Engineer: A loop phenylalanine sits beside histidines and aliphatic side chains at this site on the PpiC domain of the chaperone SurA from Hahella chejuensis.

The target sequence is: VEQSKVRHILVQQNELRDEIAAKKLIEEIYGKVQAGEDFAELAKAYSDDAVSAAAGGSLDWVNPGDMVPEFDQMMRETPVGAVSKPFQSTFGWHILQVQD

The starting antibody Fv is: VH: EVQLVQSGAEVKKPGSSVKVSCKASGGSFRNSIISWVRQAPGQGLEWMGGIIPVNGTPNYAQKFQGRVTITADESTSTAYMELSSLRSEDTAVYYCARFPTLTRDSGYSWGQGTLVTVSS VL: NFMLTQPHSVSESPGKTVTISCTRSSGSIRFYDVYWYQQRPGSAPTTVIYRNTDRASGVPDRFSGSIDSSSNSASLTISGLKTEDEADYYCQSSDSGLTYLVFGGGTKLTVL

Computed backbone of the complex, before any changes:
């Protein structure tokens, strides 16, 4: 079974940010990545995933089927090297990049 | 299936230190939160602190700040909790618990517990 | 910081339904996932419910979790109560820092 090396940025709702604001923020971050800003630095600055944020969003090698369904599907659909469009999971709004 | 195996029971004198290990297997160690939770006899669960192995930065409950040191060694998939200046009220079972991120499955997996007895 | 408040004990007869509450003292409970653990005497805790409502692997469907934003509380509900359900039950949640955890005081469930 083939693993994928992946990094991501997560934006969640919280006391200060509702669903509309969360979606807008992840779309803004996606735009910054598309404009050439560094994914890892954006993850450090913006990601709500405490586990990966300090590591530039890295989840390291991930097995197929380990992640929640929406994430797993986007990971499979995203070509190596590419950054996904914003998508939603039960954790919040993400972008991801399949690195290998 | 994630498994956490802790080091064995210890008997310690007041004023000394104890270091408990927690070895993880069956899952990604880096992409999890490793917490330490203790339970004194007849008492509830008390969170002591935790660490995110990938960034190596621990967080401690205020009650234990200054006495507890939590570390992780990615190469061995092992977390450690060291509690210093032991007193009799530190007698408890010490648990490690692992919480992987973004997974489909369960929250915390728990180690079997390590009894630390502090007596004169 | 915040507290999670549980009743000290609850009891009910086999076959009946029991609900154990867990009230969060500050911050809206809907933003901080709630976990439920079962602990039998002499054993480590085991996860029953994660992320508010999801049953851990191997947990019977008679166990269910819910949250109620209006009372700022979570509930563990056990239907079709069996004598083996007699245990201590703990709720657990976090704050927005992601690595600071709080446990409720625990509830002793007695099955009469």
């Amino acid at each position: 079974v083939e693993q994928s090396k992946v990094r991501h940025i997560l934006v969640q709702q919280n006391e200060l940010r509702d669903e509309i604001a969360a979606k807008k923020l992840i779309e803004e971050i996606y735009g910054k990545v598309q404009a050439g800003e560094d994914f890892a630095e954006l993850a450090k600055a913006y990601s709500d995933d405490a586990v990966s944020a300090a590591a530039g969003g890295s989840l390291d090698w991930v097995n197929p089927g380990d992640m929640v369904p929406e994430f797993d599907q986007m990971m499979r659909e995203t070509p190596v090297g590419a950054v996904s469009k914003p998508f939603q999971s039960t954790f919040g709004w993400h972008i991801l990049q399949v690195q290998d | 299936e994630v498994q956490l195996v802790q080091s064995g029971a210890e008997v310690k004198k007041p004023g000394s230190s104890v270091k408990v290990s927690c070895k993880a297997s069956g899952g990604s160690f880096r992409n999890s939160i490793i917490s330490w939770v203790r339970q004194a006899p007849g008492q509830g669960l008390e969170w002591m602190g935790g660490i995110i192995p990938v960034n190596g930065t621990p967080n401690y409950a205020q009650k234990f700040q200054g006495r507890v040191t939590i570390t992780a060694d990615e190469s061995t998939s092992t977390a450690y909790m060291e509690l210093s200046s032991l007193r009799s009220e530190d007698t408890a079972v010490y648990y490690c618990a692992r919480f992987p991120t973004l997974t489909r499955d369960s929250g915390y997996s728990w180690g079997q517990g390590t009894l630390v007895t502090v007596s004169s | 910081n915040f507290m999670l408040t549980q009743p000290h004990s609850v009891s009910e007869s086999p076959g009946k339904t029991v609900t154990i509450s867990c009230t969060r003292s500050s911050g809206s409970i809907r933003f901080y996932d709630v976990y439920w653990y079962q602990q039998r005497p002499g054993s480590a805790p085991t996860t029953v419910i994660y992320r508010n409502t999801d049953r851990a692997s191997g947990v019977p469907d008679r166990f269910s979790g819910s949250i109620d934003s209006s009372s700022n509380s979570a509930s563990l509900t056990i239907s079709g109560l069996k004598t083996e359900d007699e245990a201590d039950y703990y709720c657990q949640s976090s704050d927005s820092g992601l690595t600071y955890l709080v446990f409720g005081g625990g509830t002793k469930l007695t099955v009469l």

Analyst: Every structure and outcome here is computed, and none is measured. Numbering runs sequentially along each chain. Antibody residues are marked heavy or light; the rest, including that phenylalanine, Phe91, belong to the target.

Engineer: How does binding shift, if at all, with heavy Asn55Met plus light Arg51Gly?

Analyst: It shifts sharply downward in the prediction. Heavy Asn55 rests against Ala54, while light Arg51 hydrogen-bonds to Thr90 and lies against Phe91. Glycine cannot replace that side chain, but the mutant has no reliable modelled placement, and neither substitution can be blamed alone.

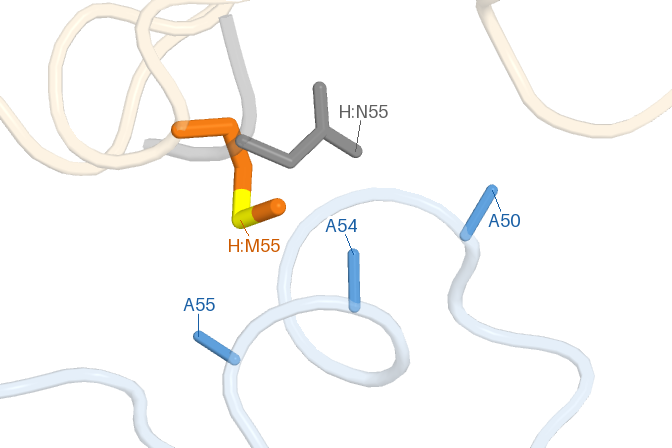
Heavy Asn55Met is shown near Ala50, Ala54 and Ala55, with the old side chain gray, the new one orange and target residues blue. Each close-up shows one of several predicted models, with close polar atoms joined by dashes; the discussion ignores those that don't recur across predictions.

Engineer: Heavy Thr101Leu with heavy Leu102Val: good idea or bad idea?

Analyst: Bad idea; predicted binding drops steeply. Heavy Thr101 touches Val51, and heavy Leu102 nestles against His8, Leu59 and Phe91. Shorter, beta-branched valine may fill that pocket poorly, though the substitutions come together and the new pose is uncertain.

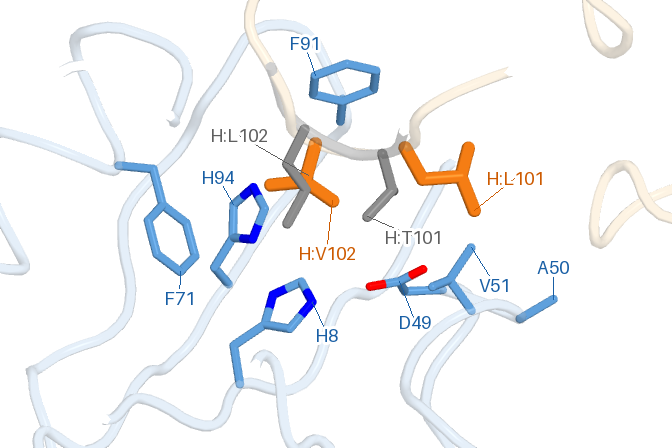
Heavy Thr101Leu and Leu102Val are shown with His8, Val51, Phe71, Phe91 and His94.

Engineer: Assess whether heavy Asn31Ile damages binding.

Analyst: It doesn't; predicted binding improves. Asparagine touches Leu59 and hydrogen-bonds to its backbone. Isoleucine gives up the bond but lies against both Leu59 and Ser52, while heavy Ile52 loses Ala50. Nonpolar packing seems worth more here than the hydrogen bond. This mutant becomes the parent for further substitutions.

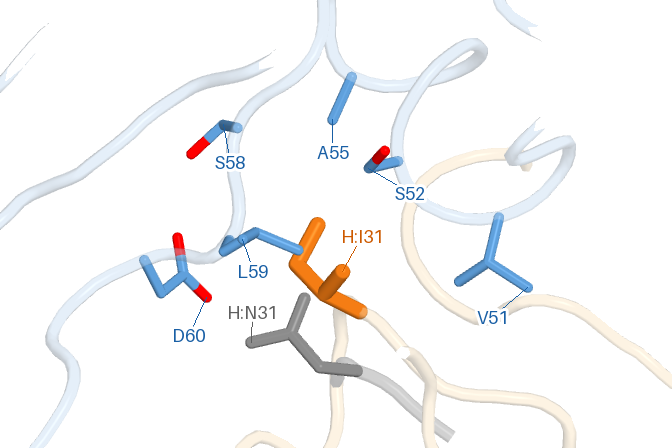
Heavy Asn31Ile is shown with Ser52, Ser58, Leu59 and Asp60.

Engineer: If heavy Ile33Val and heavy Asn55Leu were made, would binding suffer?

Analyst: Yes, it is expected to suffer. Heavy Ile33 sits against Val51, which valine scarcely reaches, and leucine at heavy 55 merely keeps the Ala54 contact. Lost packing is a plausible cause, but it isn't isolated.

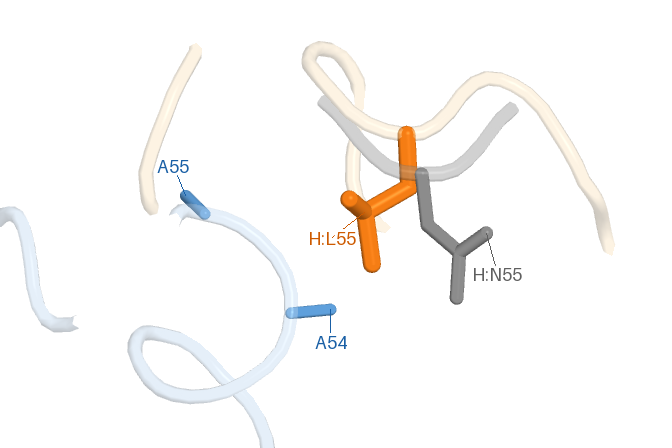
Heavy Asn55Leu is shown beside Ala54 and Ala55.

Engineer: Does heavy Ser28His with heavy Ser32Phe favour binding or disfavour it?

Analyst: The pair disfavours it, by prediction. Heavy 28 trades its hydrogen bond to Asp60 for packing against Trp61 and a bond to that residue's backbone. Heavy 32 only grazes Val51 either way, so the added ring apparently offers no compensation.

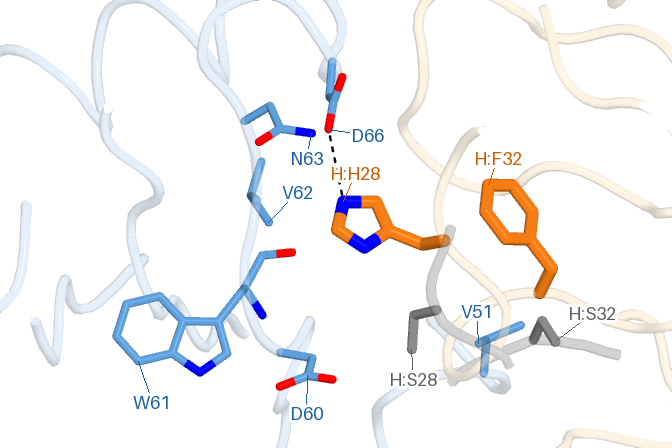
Heavy Ser28His and Ser32Phe are shown with Val51, Asp60 and Trp61.

Engineer: Is heavy Thr101His with light Tyr32Asn worth synthesizing for tighter binding?

Analyst: No, it is predicted to bind worse. In this parent, heavy Thr101 touches and hydrogen-bonds to Asp49; histidine keeps the bond but leans on Val51. Light 32 loses its faint contact with Glu15. Elsewhere, heavy Leu102 gains Met67 and heavy Asn55 loses Ala54, leaving no single clear cause.

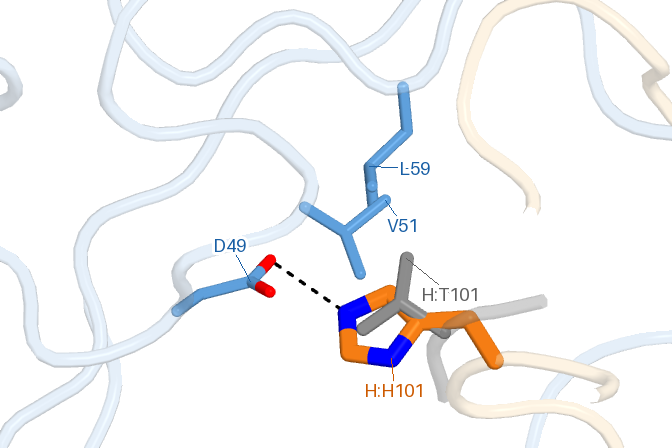
Heavy Thr101His is shown with Asp49, Val51 and Leu59.

Engineer: How does binding shift, if at all, with heavy Ile33Met?

Analyst: It doesn't shift appreciably in the model. Methionine loosens the Val51 contact, and heavy Arg30 loses its salt bridge to Asp60. Meanwhile heavy Arg104 bonds to the Trp61 backbone, and heavy Asp105 meets Met67 and Val68. These changes may cancel, and the parent stays.

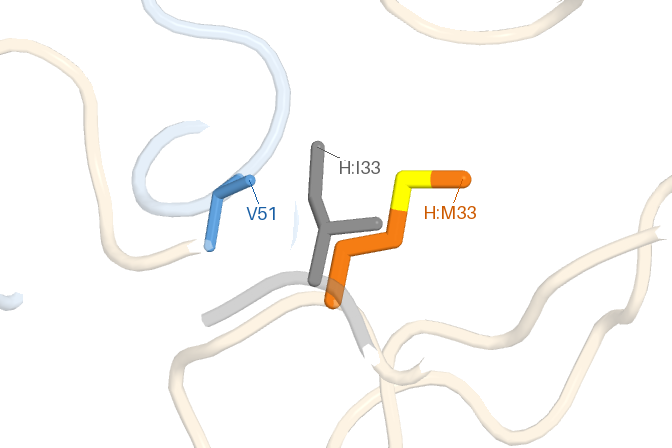
Heavy Ile33Met is shown beside Val51.

Engineer: Light Phe31His: good idea or bad idea?

Analyst: Bad idea; computed binding falls a long way. The phenylalanine lies across Gln13, Asn14 and Glu15, and with histidine no dependable pose emerges. Although that loop is polar, it seems to need a broad nonpolar face against it.

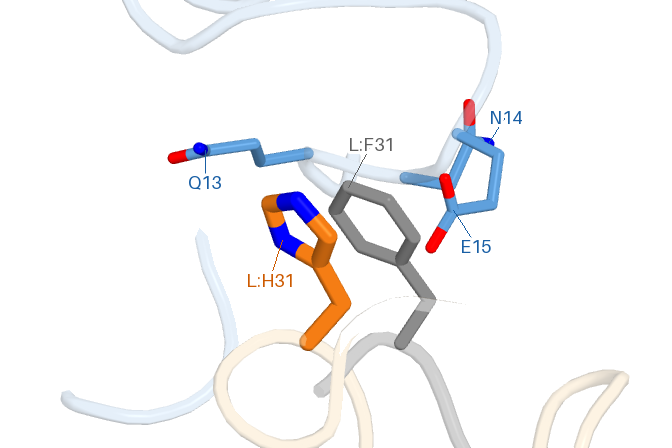
Light Phe31His is shown with Gln13, Asn14 and Glu15.

Engineer: Assess whether heavy Ser28His with heavy Ile31Asn damages binding.

Analyst: It does; predicted binding suffers. Heavy 28 leaves Asp60 for Asp66, and heavy 31 recovers its bond to the Leu59 backbone but loses Ser52. Light Tyr32 gains a bond to Glu15, while heavy Val54 loses Ala55. This fits the earlier preference for isoleucine, though the histidine may also cost something.

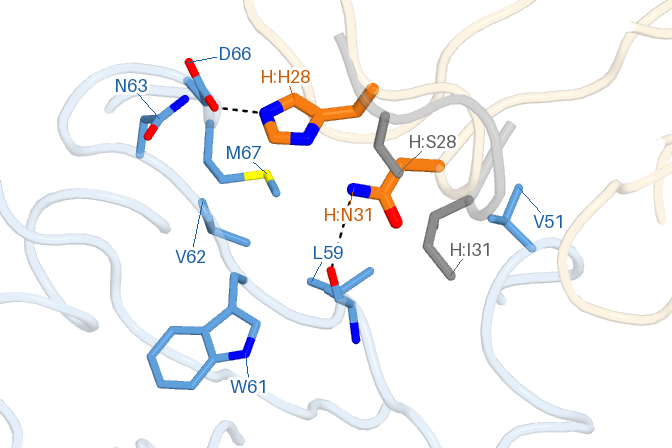
Heavy Ser28His and Ile31Asn are shown with Leu59, Trp61 and Asp66, the old binder overlaid on the new pose.

Engineer: If heavy Ile33Met and heavy Thr101Pro were made, would binding suffer?

Analyst: No, it is predicted to improve. Proline exchanges threonine's Asp49 contacts for packing against Val51 and Leu59, while methionine only brushes Val51. Heavy Arg104 gains a bond to the Trp61 backbone, heavy Arg30 loses its salt bridge, and light Arg51 loses one bond to Thr90. Since the methionine alone is neutral, proline probably drives the gain, at least in this pairing, perhaps by setting a rigid nonpolar ring against aliphatic side chains. Both substitutions enter the parent.

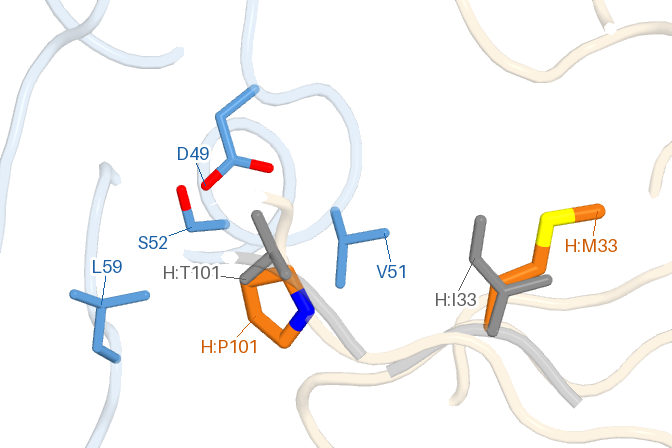
Heavy Ile33Met and Thr101Pro are shown with Asp49, Val51 and Leu59.

Engineer: Does heavy Pro100Met favour binding or disfavour it?

Analyst: It favours it in the model. Proline hardly reaches Val51 and methionine has no lasting target contact, so the effect looks indirect, possibly through loop shape. Heavy Ser28 and Arg30 regain their hydrogen bond and salt bridge to Asp60, while some packing around Ala54 and Ala55 disappears. This mutant is the new parent.

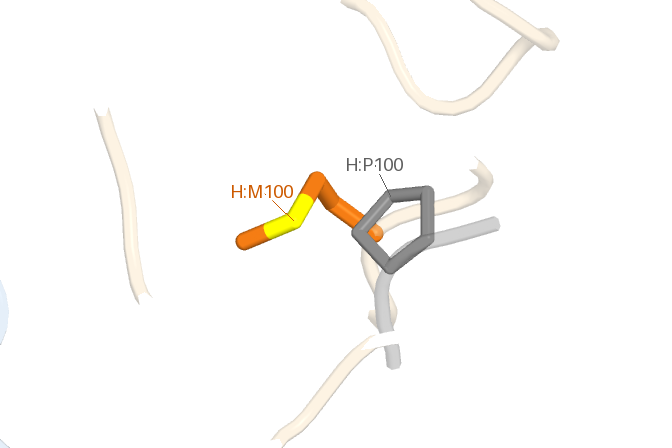
Heavy Pro100Met is shown with no target residue near enough to draw.

Engineer: Is heavy Ile52Met with light Phe31Thr worth synthesizing?

Analyst: No, its predicted binding is far worse. Heavy 52 keeps its Val51 contact, but threonine at light 31 only skims Glu15 where the ring covers Gln13 through Glu15. Heavy Arg30 and Ile31 also let go of Asp60. Losing the ring is the likelier cause, given the histidine result there.

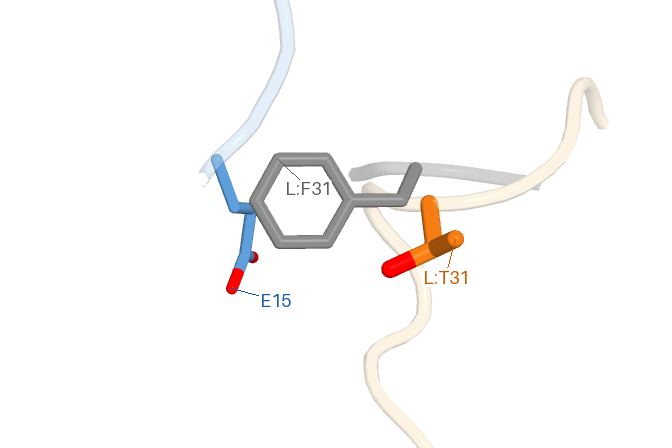
Light Phe31Thr is shown with Glu15, the old binder overlaid on the new pose.

Engineer: How does binding shift, if at all, with light Asp54His?

Analyst: Predicted binding stays about level. Neither side chain makes sustained contact with the target, which probably explains the indifference. The parent keeps aspartate.

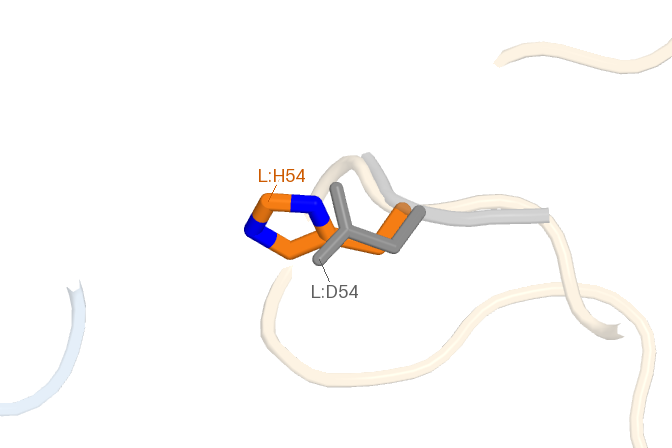
Light Asp54His is shown with no target residue near enough to draw.

Engineer: Heavy Arg104Met: good idea or bad idea?

Analyst: Neither, really; modelled binding holds steady. Arginine's bonds to the Gly65 and Met67 backbones go, and methionine lies along Met67 and Val68 instead. Both touch Pro69 and keep a main-chain bond with Asp66. Packing seems to replace the polar contacts evenly, and the parent keeps arginine.

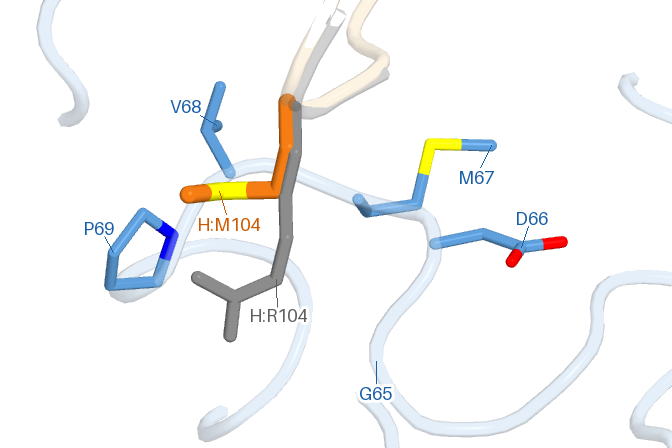
Heavy Arg104Met is shown with the target stretch from Gly65 to Pro69.

Engineer: Assess whether heavy Arg30Lys with heavy Ile52Arg damages binding.

Analyst: It does; computed binding suffers. Lysine keeps the charge but loses the salt bridge to Asp60, and heavy Ile31 loses Asp60 too. Arginine at heavy 52 retains Val51 and adds a bond to the Ala50 backbone, while heavy Pro101 gains Leu59. The Asp60 losses may outweigh those gains, though neither substitution is isolated.

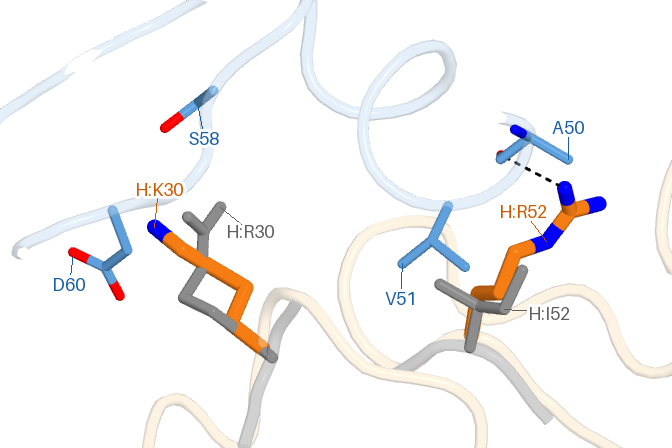
Heavy Arg30Lys and Ile52Arg are shown with Ala50, Val51, Ser58 and Asp60.

Engineer: Which design comes out best overall?

Analyst: The one carrying heavy Asn31Ile, Ile33Met, Pro100Met and Thr101Pro. It is predicted to bind far better than the start, with a confidently modelled interface.

Its sequence is: VH: EVQLVQSGAEVKKPGSSVKVSCKASGGSFRISMISWVRQAPGQGLEWMGGIIPVNGTPNYAQKFQGRVTITADESTSTAYMELSSLRSEDTAVYYCARFMPLTRDSGYSWGQGTLVTVSS VL: NFMLTQPHSVSESPGKTVTISCTRSSGSIRFYDVYWYQQRPGSAPTTVIYRNTDRASGVPDRFSGSIDSSSNSASLTISGLKTEDEADYYCQSSDSGLTYLVFGGGTKLTVL

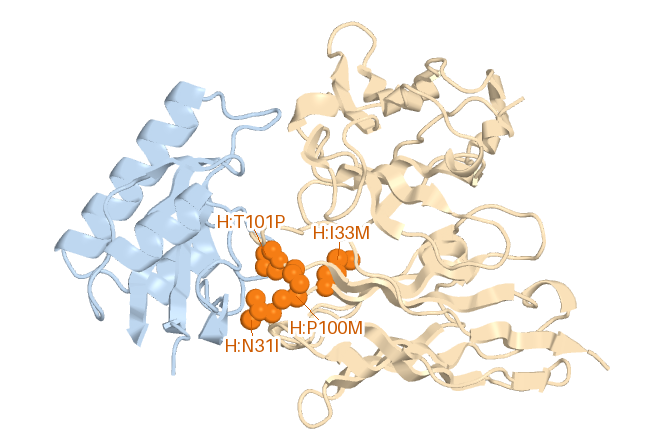
The final complex is shown with the target pale blue, the binder pale orange and side chains that differ from the start as orange spheres.

Engineer: What does this target want from a binder?

Analyst: The predictions favour nonpolar packing at several points. Heavy Leu102 fills the pocket of His8, Leu59, Phe71, Phe91 and His94, and light Phe31 covers Gln13 through Glu15. Heavy Ile31 suits the surface around Leu59, and heavy Pro101 joins heavy Ile52 and Phe99 around Val51.

They also favour keeping the polar partners: heavy Ser28 and Arg30 for Asp60, and light Arg51 for Thr90. That evidence, like the evidence for heavy Leu102, comes from paired substitutions. Heavy 104 accepts arginine or methionine, and heavy 100 does better with methionine than proline despite lacking direct contact.

Above all, the predictions argue against putting a smaller polar residue at light 31. Shortening heavy Leu102, stripping light Arg51 or disturbing the partners of Asp60 also looks risky.